Mutating an antibody Fv against ribosomal protein uL29

The target was large ribosomal subunit protein uL29 from Chlamydiota: MYKAKDLRDQSLEELEATHDESRRKLFELNNEFRSQKKREKPHEMKHTRKDIARLLTVITEKRRENQNQTNQG

The starting Fv, numbered sequentially along each chain, was: VH: QVQLQQSGPRLVRPSQTLSLTCAISGDSISALVVHWSWIRQSPSRGLEWLGRTFFASRWRNEYAVSVKSRITVNPDTSRNQFTLQLNSVTPEDTALYYCARHPFIIPENAFDYWGQGTLVTVSS VL: QSALTQPASVSGSPGQSITISCTGTSSDLEGERRFTWYQQHPDKAPKVLLYYVDSRPSGVSSRFSGSKSGNTASLTISGLQAEDQADYHCSSRGKDKTDVFGGGTKLTVL

Modelled complex:
Amino acid sequence: MYKAKDLRDQSLEELEATHDESRRKLFELNNEFRSQKKREKPHEMKHTRKDIARLLTVITEKRRENQNQTNQG
Amino acid sequence: QVQLQQSGPRLVRPSQTLSLTCAISGDSISALVVHWSWIRQSPSRGLEWLGRTFFASRWRNEYAVSVKSRITVNPDTSRNQFTLQLNSVTPEDTALYYCARHPFIIPENAFDYWGQGTLVTVSS
Amino acid sequence: QSALTQPASVSGSPGQSITISCTGTSSDLEGERRFTWYQQHPDKAPKVLLYYVDSRPSGVSSRFSGSKSGNTASLTISGLQAEDQADYHCSSRGKDKTDVFGGGTKLTVL
């Protein structure tokens, strides 16, 4: 699971790439569940959802910082 | 299980091109947010990252300044492998060469799988 | 010249704690917490011990811990064992999307 302070040390580009991959992972985990009708690795799905939420929080913070700089420029 | 298997010649003459190959099993070379690197190790310089290839919308490369003019790292998607080419070698390029996987994904942003190493000697 | 400075060697006795330092400069490195530690036994590839200063991968003993103060990251090995005798490398992200390694530290267990 991600720590907020480590996420904030990343660039926006790195965070967006990580977010896209985390959503792809969640999509694959959901597809395995639907096709096999089994719940395998339920903790992994929960952790992935929490990681996506943390990523979005930090991404939103960094986008606002960029938007504030653009509006003042 | 991800495994990286290296191959290539162990003796290269000065001024020639050093060429090594890293075959990947248990992962795809085209995996998003994964970088594929070459790293070398010598007693005088320790570990030295040389460069990487990775796929992000297109194939990309990033190289260390010290070798940038001489290095090429190429993917081979059909064989699921990548290569190192280092041109115009000198005896100072003698080292133990590794390929390594580097997930760009947080939290495990580290070289997590390494090849077995190839000791390359550059000598007349 | 490496952007990360490590002591060339350290030593300790079984059961003791030892610490290995890795010092960079903010002008050479990207980010503040992108320090990774590797253990390397003879004739083996390096193995990740810690990433992001203090995060430990699954399967790595809790005897390995990390910290950072200013531009110096530290690896601490508690309860030193003979099998800990190895080379230890730190790494970080350099400017311009490069990776950098320290010069390495040889740990001797006496």

All structures and binding outcomes here are computed predictions, and none came from an assay.

1. The first mutant was VL K97N, at a CDR-L3 lysine that formed a salt bridge with target E13. With this mutation introduced, predicted affinity rose sharply. The asparagine lay against target S11 and the pose shifted: VH L32 reached target D20 and VH H35 hydrogen-bonded to target E14, while the backbones of VL E32 and R33 released target D9. The gain may have come from this reseating more than from the asparagine's own contact. This became the parent sequence.

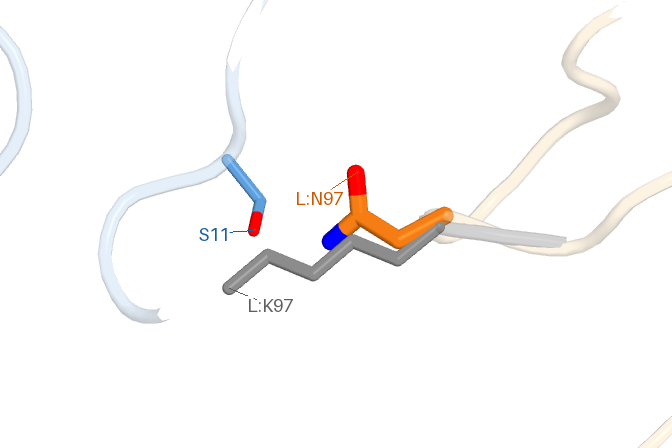
VL K97N near target S11, with the old binder laid onto the new pose (old side chain gray, new orange, target residues blue). Only one of the repeated predictions is pictured each time, with dashes for its possible hydrogen bonds; only those that persist from model to model count as bonds in the text.

2. VH A56S and VH R58K came together in CDR-H2, where the alanine touched target A17 and the arginine had no stable contact. The pair made for a better predicted binder. The serine packed against target E13 and hydrogen-bonded to its backbone, while the lysine stayed unengaged. Salt bridges from VH R60 to target E13 and VL R34 to target E14 disappeared. The new hydroxyl is a plausible reason for the gain, but neither mutation was tested alone. Both were carried into the parent sequence.

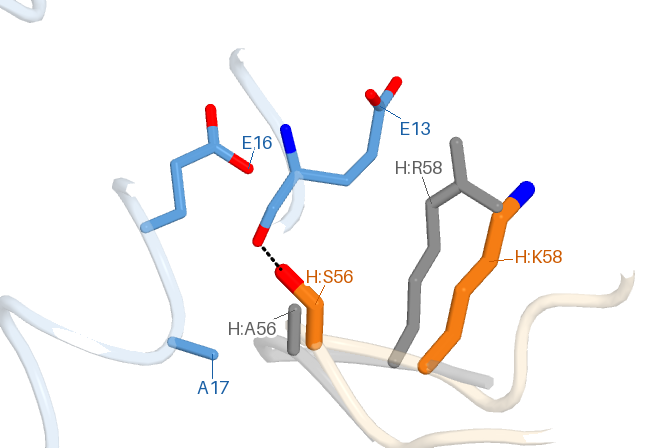
VH A56S and VH R58K, with target E13, E16 and A17.

3. VL E32Y replaced a CDR-L1 glutamate that had no consistent partner in the parent sequence. The computed binding verdict was strongly unfavorable, and the mutation was dropped. The tyrosine rested on target D9 and hydrogen-bonded to its backbone. Other contacts formed too, but VH H35 lost its hydrogen bond to target E14, as did VL R33 to the target K5 backbone. Accommodating the ring may have cost more than it returned.

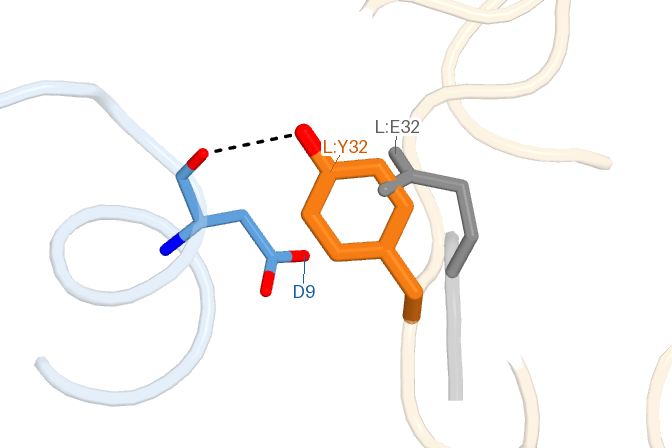
VL E32Y beside target D9.

4. VL R33Y changed a CDR-L1 arginine that lay along target K5, hydrogen-bonded to its backbone and formed salt bridges with target D6 and D9. I'd call this one a heavy loser for predicted binding, and it was not kept. No reliable pose emerged, so new contacts could not be read. A neutral ring presumably could not replace a positive charge between those aspartates.

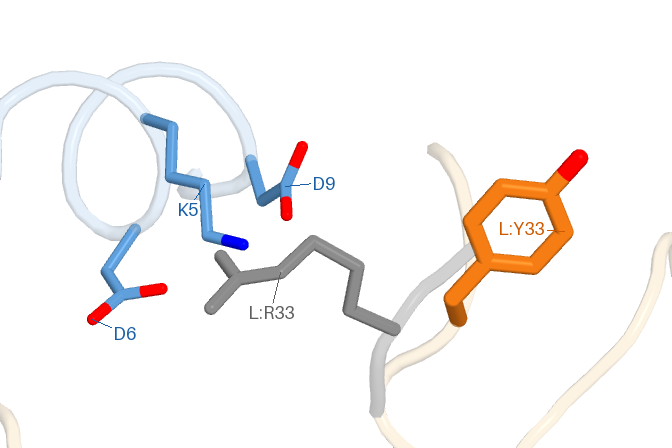
VL R33Y, with target K5, D6 and D9.

5. Next door, VL R34G removed an arginine that touched target D9 and hydrogen-bonded to its backbone. With glycine introduced, modelled affinity fell steeply, and the parent sequence stood. The Fv could not be placed with confidence. Glycine offers no side chain to the target and may also have loosened CDR-L1.

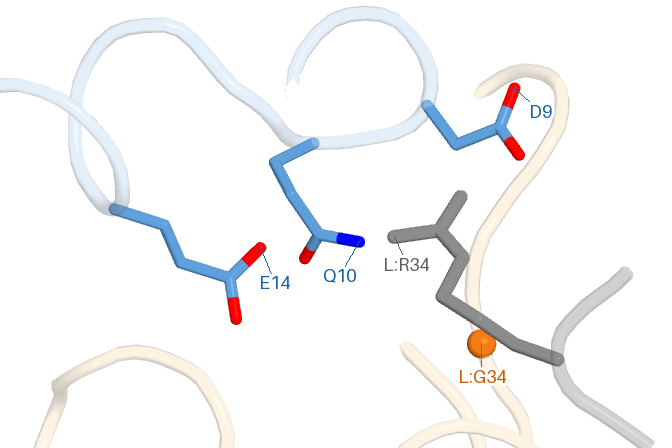
VL R34G, with target D9, Q10 and E14.

6. This mutant combined VH I105V, at a CDR-H3 position without a persistent contact, and VL R33Y, at the arginine holding target K5, D6 and D9. Together they made for a much worse predicted binder and were discarded. The pose was again uncertain. VL R33Y had done the same alone, so this said little about the valine.

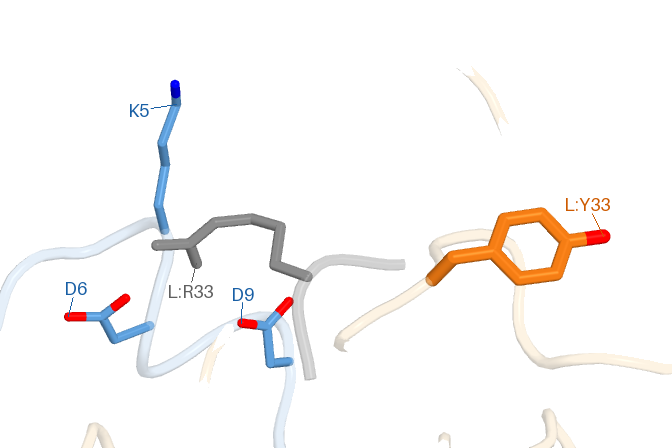
VL R33Y near target K5, D6 and D9, with the mutant laid onto the parent's pose.

7. VH R60Y, at a CDR-H2 arginine resting on target E13, was paired with VL E32Y, at the unengaged glutamate. The predicted verdict on binding was unfavorable, and neither was kept. VH Y60 found no lasting partner, while VL Y32 touched target D9. VL R33 lost its bond to the target K5 backbone and its salt bridge with target D9. Both mutants containing VL Y32 thus disturbed its neighbor, a possible shared cause.

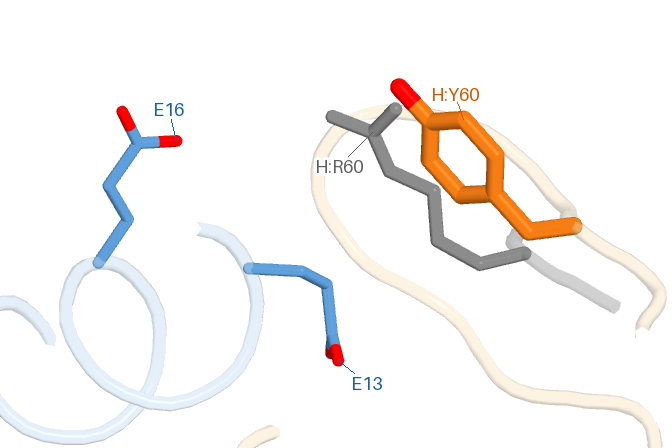
VH R60Y, with target E13 and E16.

8. VH I105V was then made alone, trimming a methyl group from an isoleucine with no regular target contact. I'd call it a big loser for computed binding, and the parent sequence was unchanged. The valine actually gained packing against target A17 and T18, so the contacts did not explain the loss.

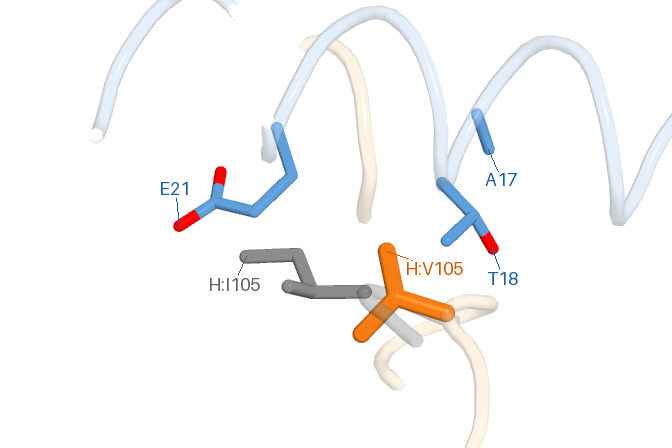
VH I105V near target A17, T18 and E21, with the old binder laid onto the new pose.

9. VH I106S altered the CDR-H3 isoleucine nestled among target Y2, D6, L7 and Q10. With serine in place, expected affinity fell, so isoleucine stayed. The serine held none of those contacts, although VH I105 picked up target Y2 and T18. A small polar side chain probably could not cover the nonpolar surface offered by the target's tyrosine and leucine.

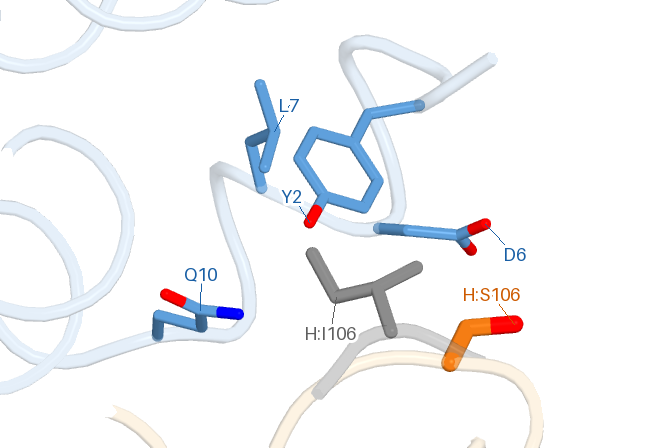
VH I106S, with target Y2, D6, L7 and Q10.

10. VL R34Y put a ring in place of the arginine bonded to the target D9 backbone. It made for a far poorer binder in the prediction and was set aside. As with glycine, no dependable pose was found. Bulk alone apparently did not suffice, and arginine's charge and hydrogen-bond donors may suit this acidic stretch.

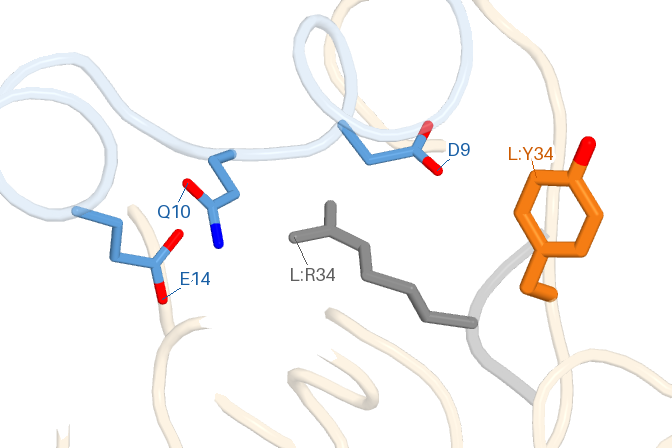
VL R34Y near target D9, Q10 and E14, with the mutant laid onto the parent's pose.

11. VL R93K exchanged the CDR-L3 arginine that formed a salt bridge with target E14. Here the modelled verdict was strongly unfavorable, and arginine was retained. The lysine made no stable contact and the pose moved, gaining backbone hydrogen bonds to target Y2 and D9 while CDR-H1 lost packing on target A17, D20 and E21. Since the charge was unchanged, the salt bridge likely depended on arginine's reach and flat guanidinium group.

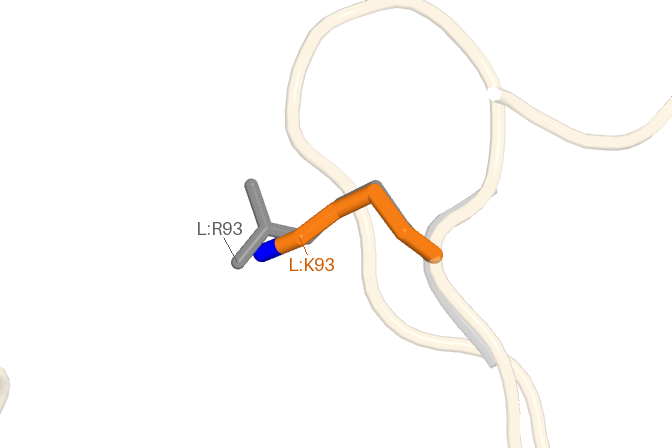
VL R93K, with the old binder laid onto the new pose and no target residue close enough to draw.

12. VH V33I enlarged a CDR-H1 valine seated on target A17, T18 and E21. I'd rate it a major loser for predicted binding, and it went no further. The isoleucine touched only target E21, suggesting that the fit against this helix left no room for another methyl group.

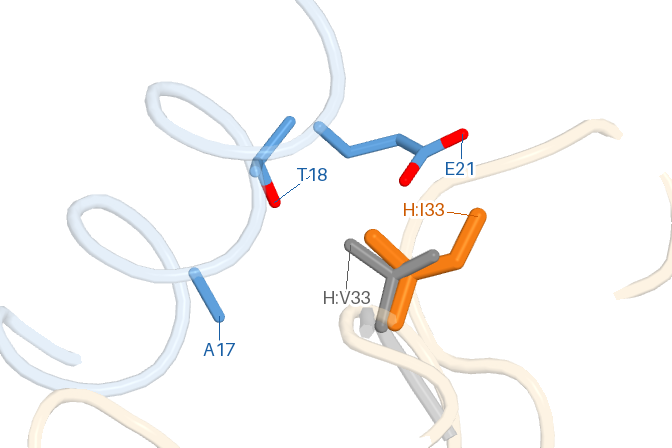
VH V33I, with target A17, T18 and E21.

13. VH S56R replaced the serine that contacted target E13 and its backbone. With arginine introduced, computed affinity dropped sharply, and the parent sequence kept serine. There was no trustworthy pose to inspect. Alanine and serine had both fitted here, so crowding seems likely, despite the nearby acidic residues.

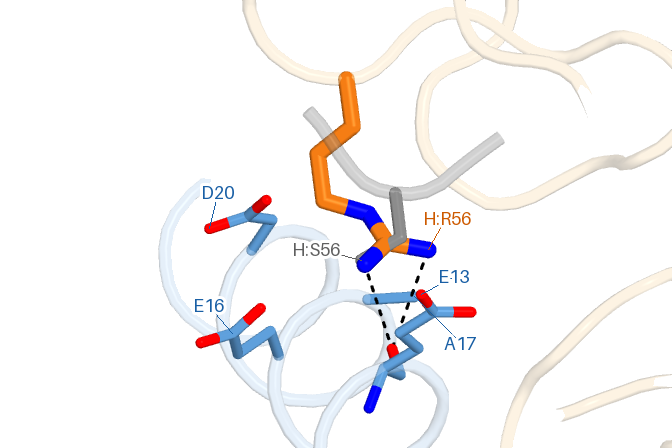
VH S56R, with target E13, E16, A17 and D20.

14. VL R33K swapped lysine for the arginine engaging target K5, D6 and D9. This made for a much weaker modelled binder and was not adopted. The lysine merely touched target D6, without salt bridges, and VL Y52 lost its hydrogen bond to target D9. Taken with the tyrosine result, this suggested that the site needs arginine's geometry as well as its charge.

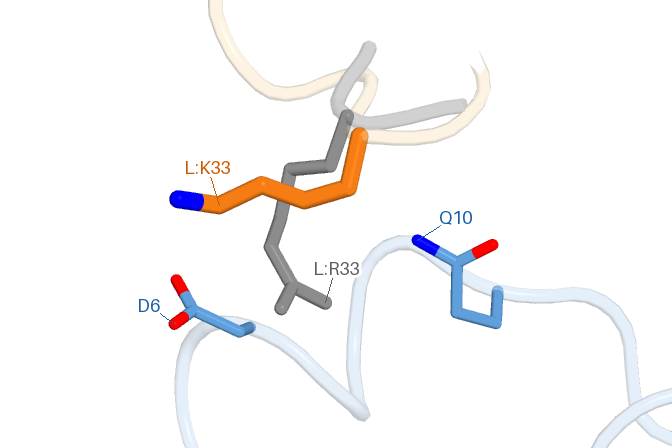
VL R33K near target D6 and Q10, with the old binder laid onto the new pose.

15. VH R60Y and VL R34G together replaced the arginines touching target E13 and D9, respectively. The predicted binding verdict was unfavorable, and the parent sequence remained. The tyrosine packed against target E13, the glycine had no partner, and VL R33 lost its bond to the target K5 backbone and its salt bridge with target D9. A weakened CDR-L1 grip was the likely cause. Both mutants containing VH R60Y lost less than their VL mutations did alone, so it may have softened the damage, but it was never tested by itself.

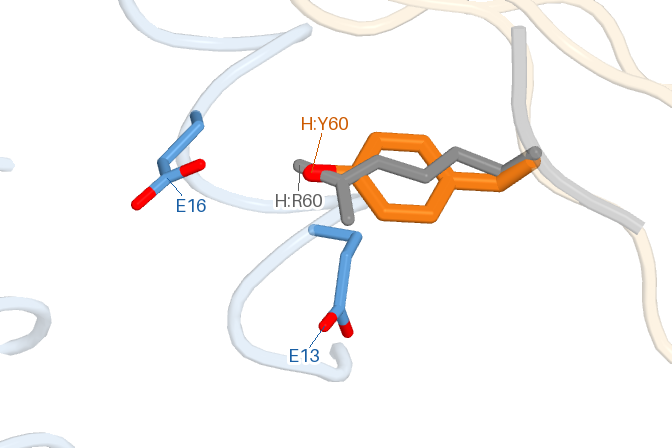
VH R60Y from this double mutant, with target E13 and E16.

The best design was mutant 2, carrying VL K97N, VH A56S and VH R58K. It was predicted to bind far better than the starting Fv, with moderate confidence in the modelled interface.

Its sequence was: VH: QVQLQQSGPRLVRPSQTLSLTCAISGDSISALVVHWSWIRQSPSRGLEWLGRTFFSSKWRNEYAVSVKSRITVNPDTSRNQFTLQLNSVTPEDTALYYCARHPFIIPENAFDYWGQGTLVTVSS VL: QSALTQPASVSGSPGQSITISCTGTSSDLEGERRFTWYQQHPDKAPKVLLYYVDSRPSGVSSRFSGSKSGNTASLTISGLQAEDQADYHCSSRGKDNTDVFGGGTKLTVL

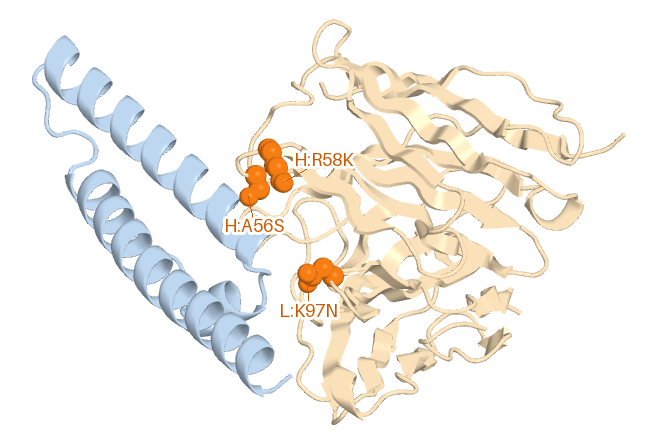
The final complex, with the target pale blue, the binder pale orange and side chains that differ from the start as orange spheres.

The predictions favored arginines facing this target's acidic residues: VL R33 at target D6 and D9, VL R34 at the target D9 backbone, and VL R93 at target E14. Hydrogen bonds from VL Y52 and VH H35 supported them. They also favored closely sized hydrophobic side chains, with isoleucine at VH 106 against target Y2 and L7, valine at VH 33 against the target helix, and isoleucine at VH 105 for unclear reasons. Modest polar residues suited VL 97 (asparagine) and VH 56 (serine, introduced together with VH K58).

The changes to avoid, by these predictions, were lysine at VL 33 or 93, tyrosine at VL 32 to 34, glycine at VL 34, a large side chain at VH 56, and resizing the hydrophobic residues at VH 33, 105 or 106, in some cases by just a methyl group.